# Minibinder variants against a Gordonia GRAM domain-containing protein

The target was a GRAM domain-containing protein from Gordonia, and the sequence used may represent a single domain of it.

Target sequence: MSDDSPLATWQAARSMGKMAVPGELQLTRTHVIFEPKSKRAAGARFSVRLSFVAAVGTAPGTGKFFSGGKRERLCVTLGDGSEWLFVMGGLDDVTQRIRERLGGQR

Starting sequence of the 90-residue minibinder: SDYNPFSFEEAERASNEKAEELLKEGEERYGELSEEKREELEDYGFNVLYLLYFGMEFDSLEEMMEMYRKAMEEVIDSGDPDKVIDKYMN

Backbone model:
């Protein structure tokens, strides 16, 4: 049973179409997890094994206030090419921390 | 955020206090809200907080809170957060 305690957490909003859903982005030894702040937003929960993360970087803002604003967003790209987007601060830190866990060949 | 001269904790505290004030004022004008509607407005308030703090830049907490107040008042007066959100997205 792997230790799923977070190594790092960040306040973030997951960008989902019309709105960004507030919550907490978490990095564990094995997963990237997004826990929504509200029970009403449980469908925005996201959990993926690091081995399925192909890349982490940034994507441009949406240009619209409620969908993500004008600032760059964190972009987690999965092995199937899907992209998961987060409005948050500390983009250099979160990107570096996740890349460190991905390793060079994952 | 890295971009604001005030912390997220300060912004969160101020936003929570303002939301509580505005909800009370709304109930005085428009009648008591159901628990479900109050929870919906609280969720909207968190959305606005995160988008303002992380998605925009402000010279001061006061500037951010003026935008927060306007967004919250518009939703409370309308009673329809999805409609207000669509308006800001256009």
């Amino acid at each position: 049973m792997s230790d799923d305690s977070p190594l790092a957490t960040w306040q973030a909003a997951r960008s989902m179409g019309k709105m960004a859903v507030p919550g907490e982005l978490q990095l564990t030894r094995t997963h990237v997890i997004f826990e929504p702040k509200s029970k009403r937003a449980a469908g925005a929960r996201f959990s993926v094994r690091l081995s399925f993360v192909a890349a982490v970087g940034t994507a441009p803002g949406t240009g619209k206030f409620f969908s993500g604003g004008k600032r760059e967003r964190l972009c987690v790209t999965l092995g199937d090419g899907s992209e998961w987007l987060f409005v948050m601060g500390g983009l250099d830190d979160v990107t570096q921390r996740i890349r460190e866990r991905l390793g060079g060949q994952r | 955020s890295d971009y604001n001269p005030f912390s997220f904790e300060e912004a969160e505290r101020a936003s929570n206090e303002k939301a509580e004030e505005l909800l009370k004022e709304g109930e005085e004008r428009y009648g008591e809200l159901s628990e479900e509607k109050r929870e919906e407005l609280e969720d909207y308030g968190f959305n606005v907080l995160y988008l303002l703090y992380f998605g925009m830049e402000f010279d001061s907490l006061e500037e951010m809170m003026e935008m927060y107040r306007k967004a919250m008042e518009e939703v409370i007066d309308s009673g329809d957060p999805d409609k207000v959100i669509d308006k800001y997205m256009n």

The target's site combined strand residues such as Q11, A13, P22 and V87 with the helical phenylalanines F65 and F66. Loops supplied M19, S38, the glycines G68, G69, G89 and G90, and the basic residues K18, K37, R40, K64, K70 and R71. The starting binder faced this surface mainly through helices 2 and 4.

All structures and outcomes here were predicted by computation, and none was measured. Each candidate was built on the best design at that point, called the baseline, and compared with it.

## Candidate 1: F54S

F54S was expected to hurt binding and was not kept. In helix 2 of the binder, F54 had rested against target Q11, V87, M88 and G89, with its backbone hydrogen-bonded to target R71. The serine variant could not be placed reliably on the target, leaving its contacts unknown. A polar hydroxyl may have been a poor match for this partly nonpolar patch.

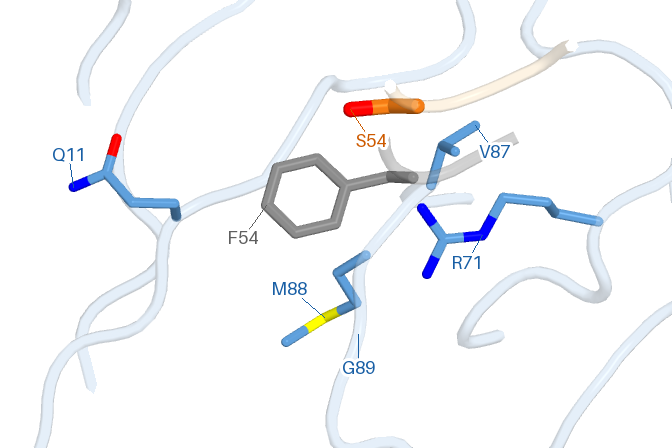
F54S is shown with target Q11, R71, V87, M88 and G89, with the old side chain in gray, the new one in orange and target residues in blue. Throughout, dashed lines are the polar contacts of just the one model drawn; the text goes by what most predictions agree on, which may be fewer bonds.

## Candidate 2: G55W

Tryptophan at binder position 55 was expected to hurt, so the starting design remained the baseline. The glycine, at the end of helix 2, had only grazed V87 and the G68 to R71 loop of the target. No dependable binding arrangement emerged for the variant. A plausible reading was that the rigid indole ring needed more room than the loop allowed.

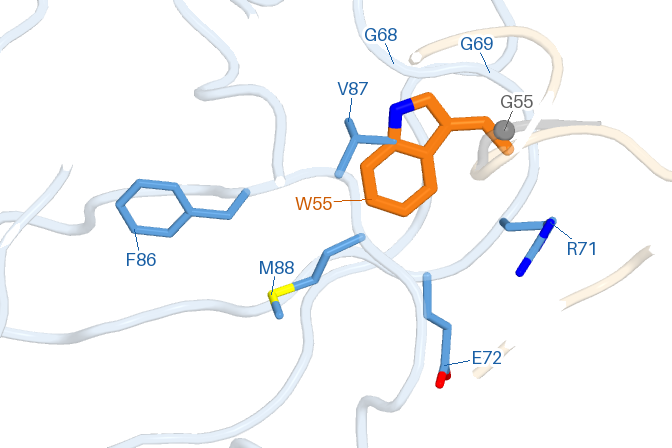
G55W, with the variant overlaid on the earlier design's pose, is shown near target G68, G69, R71 and V87.

## Candidate 3: E36W

E36W was expected to make little difference and was set aside. Binder E36, in helix 2, had scarcely reached target R40, whereas tryptophan lay against it, as aromatic rings often do with arginine. Elsewhere, binder M67 replaced L51 against target F65, and the backbone of binder M56 lost its hydrogen bond to target R71. The gains and losses may have cancelled out.

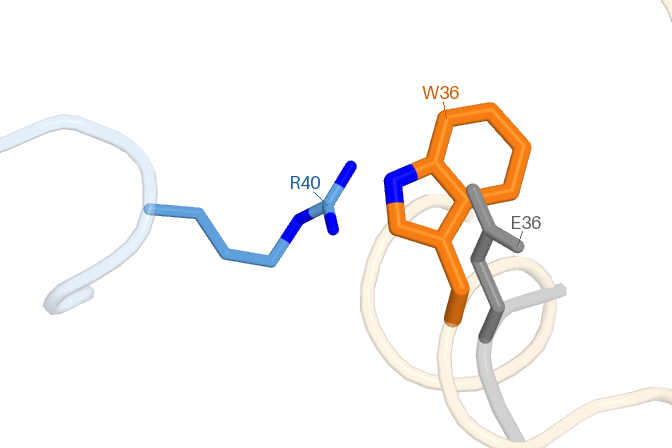
E36W is shown beside target R40.

## Candidate 4: V75L

The expected effect of V75L was neutral, and the baseline stayed as it was. Neither valine nor leucine at this helix 3 position touched the target consistently. Binder Y88 gained contact with target F65, while binder Y44 and L51 lost theirs with target F66 and F65, respectively. The larger side chain seemed to rearrange the packing indirectly without improving it.

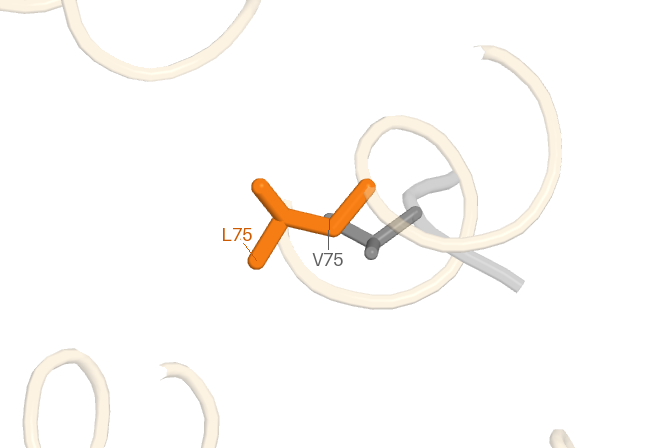
V75L is shown with no target residue close enough to be drawn.

## Candidate 5: M89N

M89N was expected to help, and this candidate became the baseline. In helix 4, methionine had leaned on target K18 and S67. Asparagine instead hydrogen-bonded to the backbone of target K18 and F66 and sat against K64 and F66, while its own backbone kept a hydrogen bond to target K64. Binder Y88 also took over from L51 against target F65. The short amide probably suited a spot where the target's backbone offered polar partners.

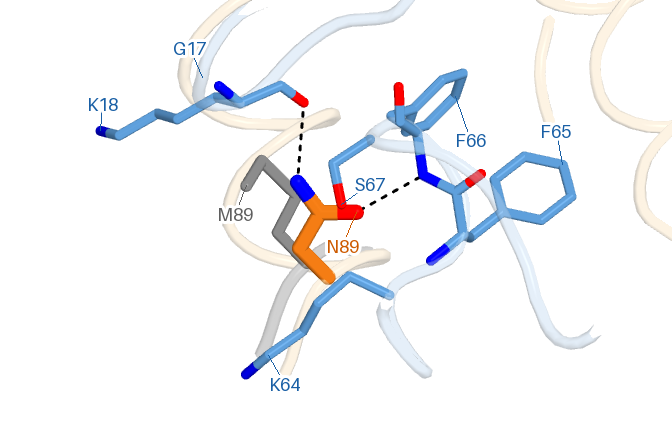
M89N is shown among target K18, K64, F65, F66 and S67.

## Candidate 6: F46L

Leucine in place of binder F46 was expected to help, and it was carried forward with M89N. Both side chains reached from helix 2 to target P22 and K37. Binder L51 regained target F65, while the backbone of binder Y53 lost its hydrogen bond to target R71. The smaller residue may have let the helix settle better, though the contacts did not clearly explain the gain.

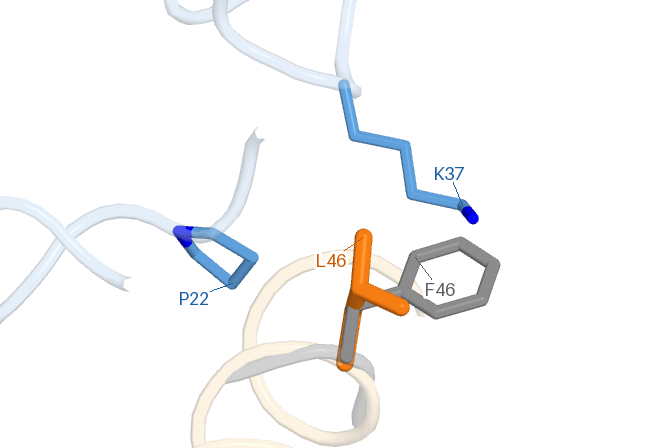
F46L is shown next to target P22 and K37.

## Candidate 7: D86L

D86L was expected to hurt, and the aspartate was retained. Binder D86, in helix 4, had formed a salt bridge with target K18, while leucine found no lasting partner on the target. The likely cost was the loss of that charge pair, which a hydrocarbon side chain could not replace.

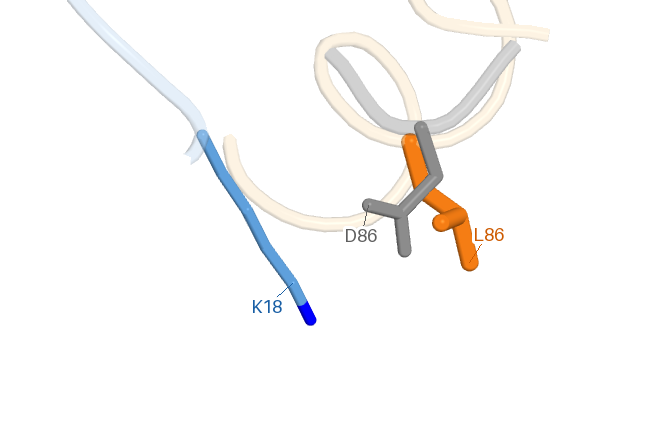
D86L is shown with target K18.

## Candidate 8: D2Y+I85G

Together, D2Y+I85G were expected to hurt badly, and neither was kept. In the binder's N-terminal loop, D2 had touched target G89 and hydrogen-bonded to the backbone of G90. Tyrosine instead lay against target R71 and bonded to it through its own backbone. In helix 4, I85 had covered target M19 and F66, but glycine made no steady contact.

Binder Y3 also lost target R71, and binder D86 and N89 lost their salt bridge and hydrogen bond with target K18. Removing the isoleucine may have loosened helix 4, but the effects of the two edits could not be separated.

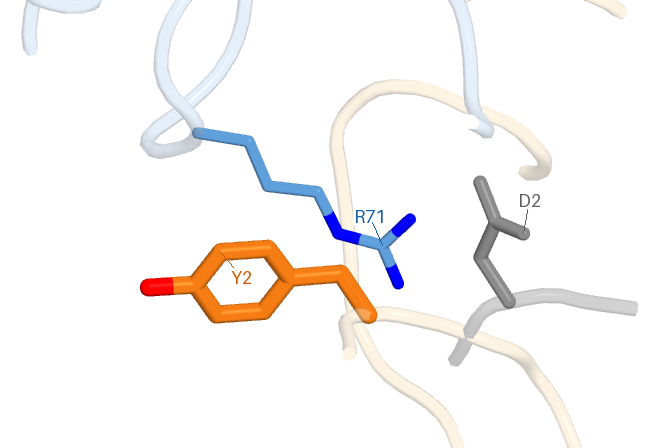
D2Y is shown near target R71, with the old binder overlaid on the new pose.

## Candidate 9: N47F

Phenylalanine at binder position 47 was expected to hurt and was dropped. From the middle of helix 2, asparagine had touched target P22, whereas the ring reached target M19, A20 and F66. Binder M67 replaced L51 against target F65, and the backbone of binder Y53 recovered its bond to target R71. Despite its nonpolar surroundings, the ring may have been too bulky for the helix to sit well.

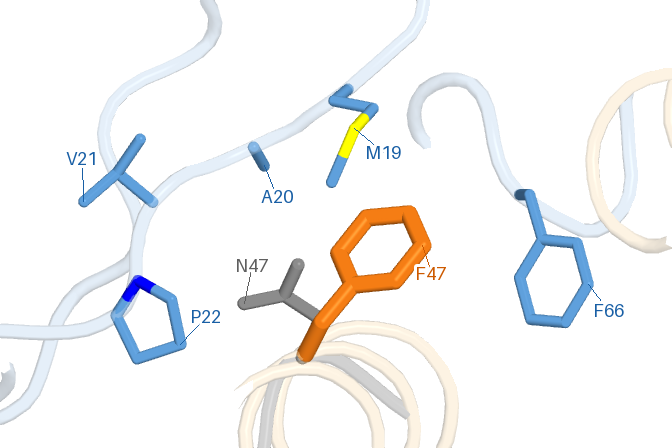
N47F is shown with target M19, A20, V21, P22 and F66.

## Candidate 10: E40Q+L52Y

E40Q+L52Y was expected neither to help nor to hurt, leaving the baseline unchanged. Both edits lay in helix 2. Binder residue 40 only brushed target R40 as either glutamate or glutamine, so its charge probably mattered little. At binder position 52, tyrosine met target F65 just as leucine had, and its ring and hydroxyl found no additional partner.

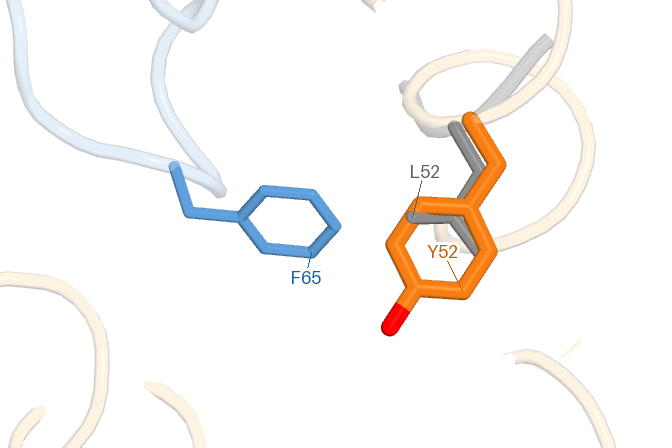
L52Y is shown beside target F65.

## Candidate 11: Y50W

Y50W was expected to hurt severely, so the tyrosine stayed. Binder Y50, in helix 2, had lain across target Q11, A12, A13 and P22 and hydrogen-bonded to Q11. Tryptophan kept that packing and added target K37, but bonded to the backbone of A12 instead of to Q11. Binder L46 also lost target P22. Tyrosine's shape and hydroxyl apparently mattered more than the extra surface of a larger ring.

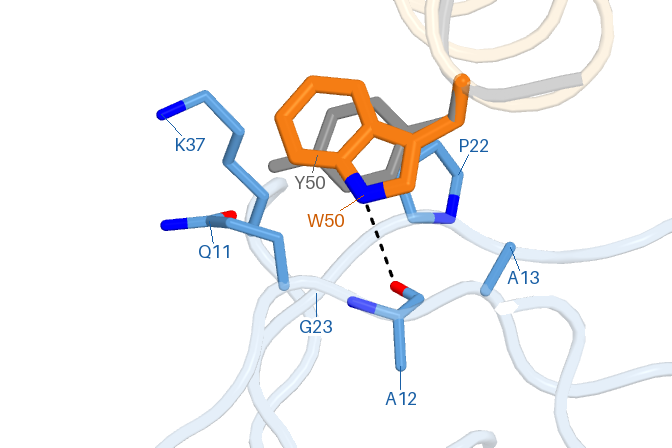
Y50W is shown with target Q11, A12, A13, P22 and K37.

## Candidate 12: Y50T+L51K

The pair Y50T+L51K was expected to hurt greatly and was not adopted. In the baseline, binder Y50 had covered the target strands around Q11 and P22, and its helix 2 neighbour L51 had rested on target F65 and F66. The variant's position on the target was too uncertain to assign contacts. Threonine was probably too short to stand in for tyrosine, and lysine would have brought a charge to a hydrophobic patch, but either edit could have dominated.

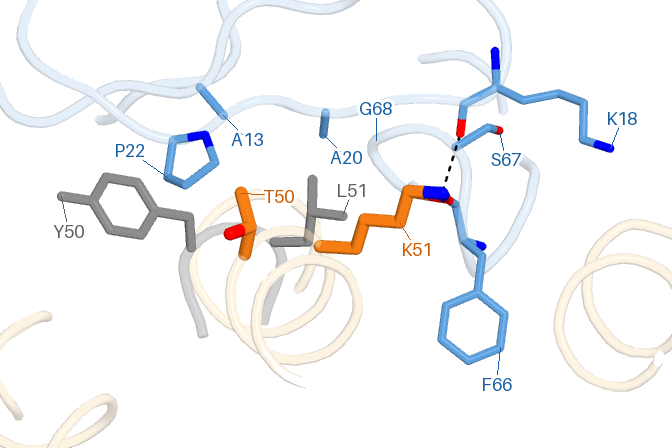
Y50T+L51K is shown near target A13, A20, P22, F66 and G68.

## Candidate 13: N47A

N47A was expected to help substantially, and it joined M89N and F46L in the baseline. Alanine preserved the contact with target P22 and added target M19. A methyl group probably fitted this tight, nonpolar spot without the cost of burying an amide, and alanine also favors helix formation. Together with N47F, the result suggested that the position needed a side chain that was small as well as hydrophobic.

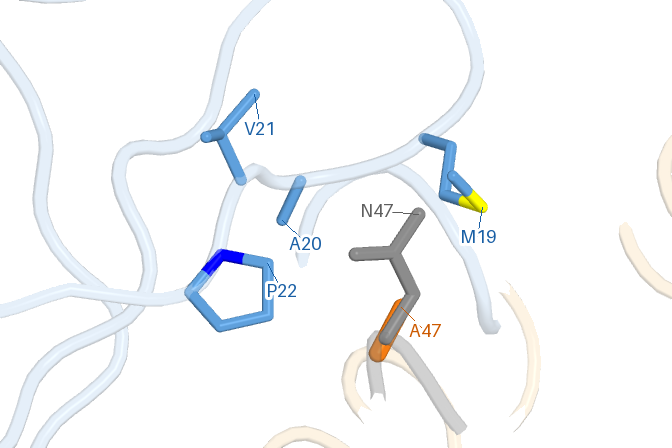
N47A is shown with target M19, A20, V21 and P22.

## Candidate 14: I85Y

Replacing binder I85 with tyrosine was expected to hurt sharply, and the isoleucine was retained. It had nestled against target K18, M19 and F66, of which tyrosine kept M19 and F66. Binder A47 lost target M19, and binder N89 lost a hydrogen bond to the backbone of target F65.

New contacts formed from binder L51 to target A20, from binder V84 to target F66, and between the backbones of binder G55 and target K70. These scattered changes suggested that the larger ring had pushed the interface into a less favorable fit.

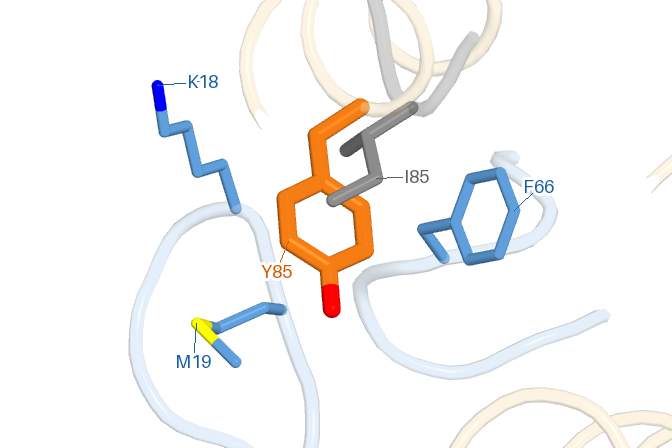
I85Y is shown beside target K18, M19 and F66.

## Candidate 15: D43S

D43S was expected to hurt and was not carried forward. From helix 2, binder D43 had made a hydrogen bond to target S38 and a salt bridge to target R40. Serine, shorter and uncharged, hardly reached either, which probably accounted for the outcome. Elsewhere, the backbone of binder F54 gained a bond to target R71, and binder L51 lost target V87.

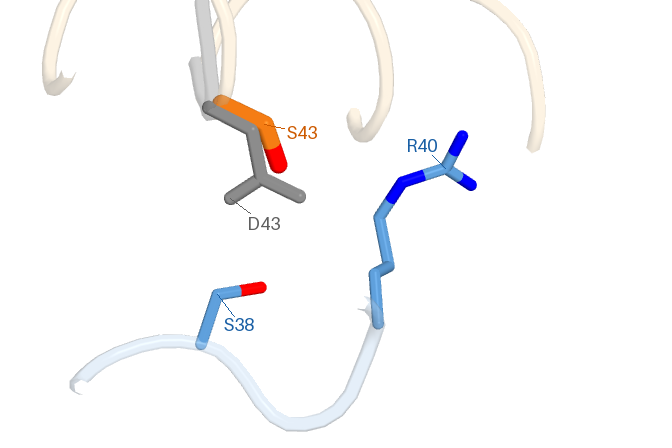
D43S is shown with target S38 and R40.

## Candidate 16: Y44F+F54G

Little change was expected from Y44F+F54G, and the baseline was kept. Binder residue 44, in helix 2, touched target F66 with or without its hydroxyl. Glycine at binder position 54 gave up target Q11 and only skimmed V87, M88 and G89. Binder Y50 traded target A13 for G23, and binder D2 lost its bond to the backbone of target G90.

The contacts did not explain why losing the ring was tolerated here when F54S was not. Y44F may have compensated, or serine may have carried a penalty of its own.

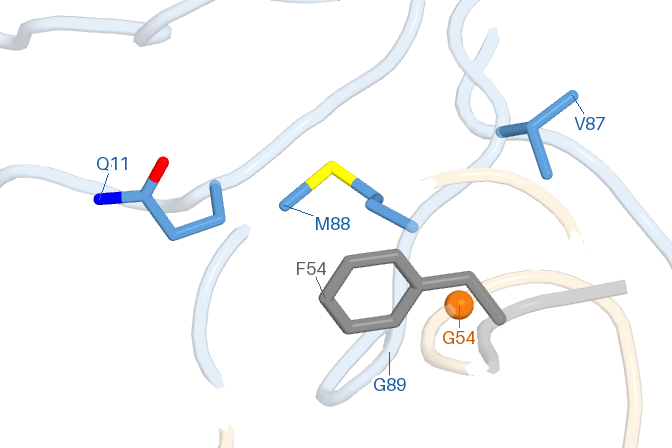
F54G is shown with target Q11, V87, M88 and G89.

## Candidate 17: G55Q+A71I

G55Q+A71I was expected to help, and both edits entered the baseline. Where binder G55 had made only glancing contact, glutamine hydrogen-bonded to the backbone of target G68, K70 and R71 and lay along G68, G69, R71 and V87. In helix 3, binder A71 had lacked a steady partner, while isoleucine reached target F65.

Binder E39 also gained a salt bridge and a backbone hydrogen bond with target R40, binder Y44 moved from target F66 to M19, and binder F54 lost target V87. A flexible amide may have suited the loop better than tryptophan had, but neither edit could be credited alone.

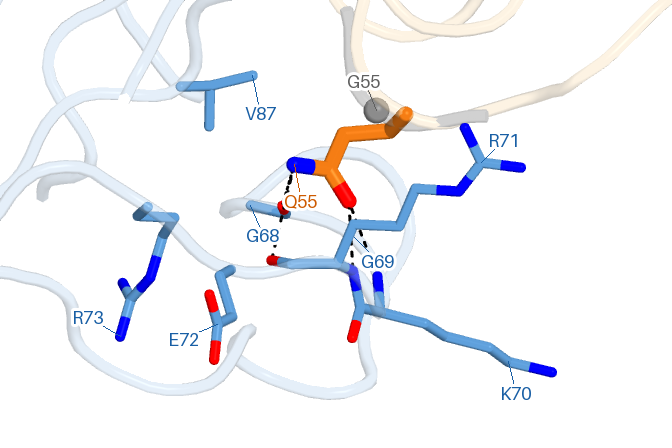
G55Q is shown near target G68, G69, K70, R71 and V87.

## The final design

The best design overall carried F46L+N47A+G55Q+A71I+M89N. Together these edits were expected to help greatly relative to the start, and the interface was predicted with confidence.

Final sequence: SDYNPFSFEEAERASNEKAEELLKEGEERYGELSEEKREELEDYGLAVLYLLYFQMEFDSLEEMMEMYRKIMEEVIDSGDPDKVIDKYNN

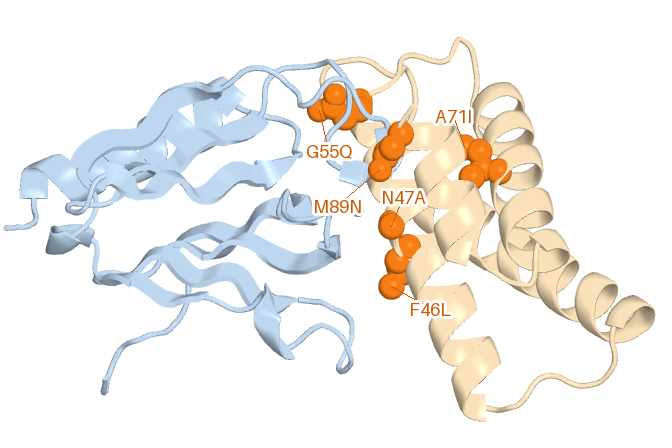
The whole final complex is shown with the target in pale blue, the binder in pale orange and the side chains that differ from the start as orange spheres.

## What this target wants from a binder

The predictions favored a closely fitted hydrophobic centre. On binder helix 2, that meant tyrosine at 50 for target Q11 and the nearby strands, leucine at 46 against target P22, and alanine at 47 against target M19 and P22. Target F65 and F66 were covered by binder V48, L51, L52, I71, I85 and Y88.

Around that centre, the predictions favored polar side chains with definite partners. Binder D43 and D86 paired with target R40 and K18, respectively, and binder N89 bonded to the target's backbone. Binder Q55 did likewise, although its benefit was seen only together with I71.

The edits to avoid were oversized rings at binder positions 47, 50, 55 and 85, loss of the acids at 43 and 86, and serine at 54. Paired edits also cautioned, less directly, against shrinking 50 or 85, or placing a charge at 51 or tyrosine at 2. Overall, predicted binding depended more on matching each side chain's size and polarity to its surroundings than on adding contacts.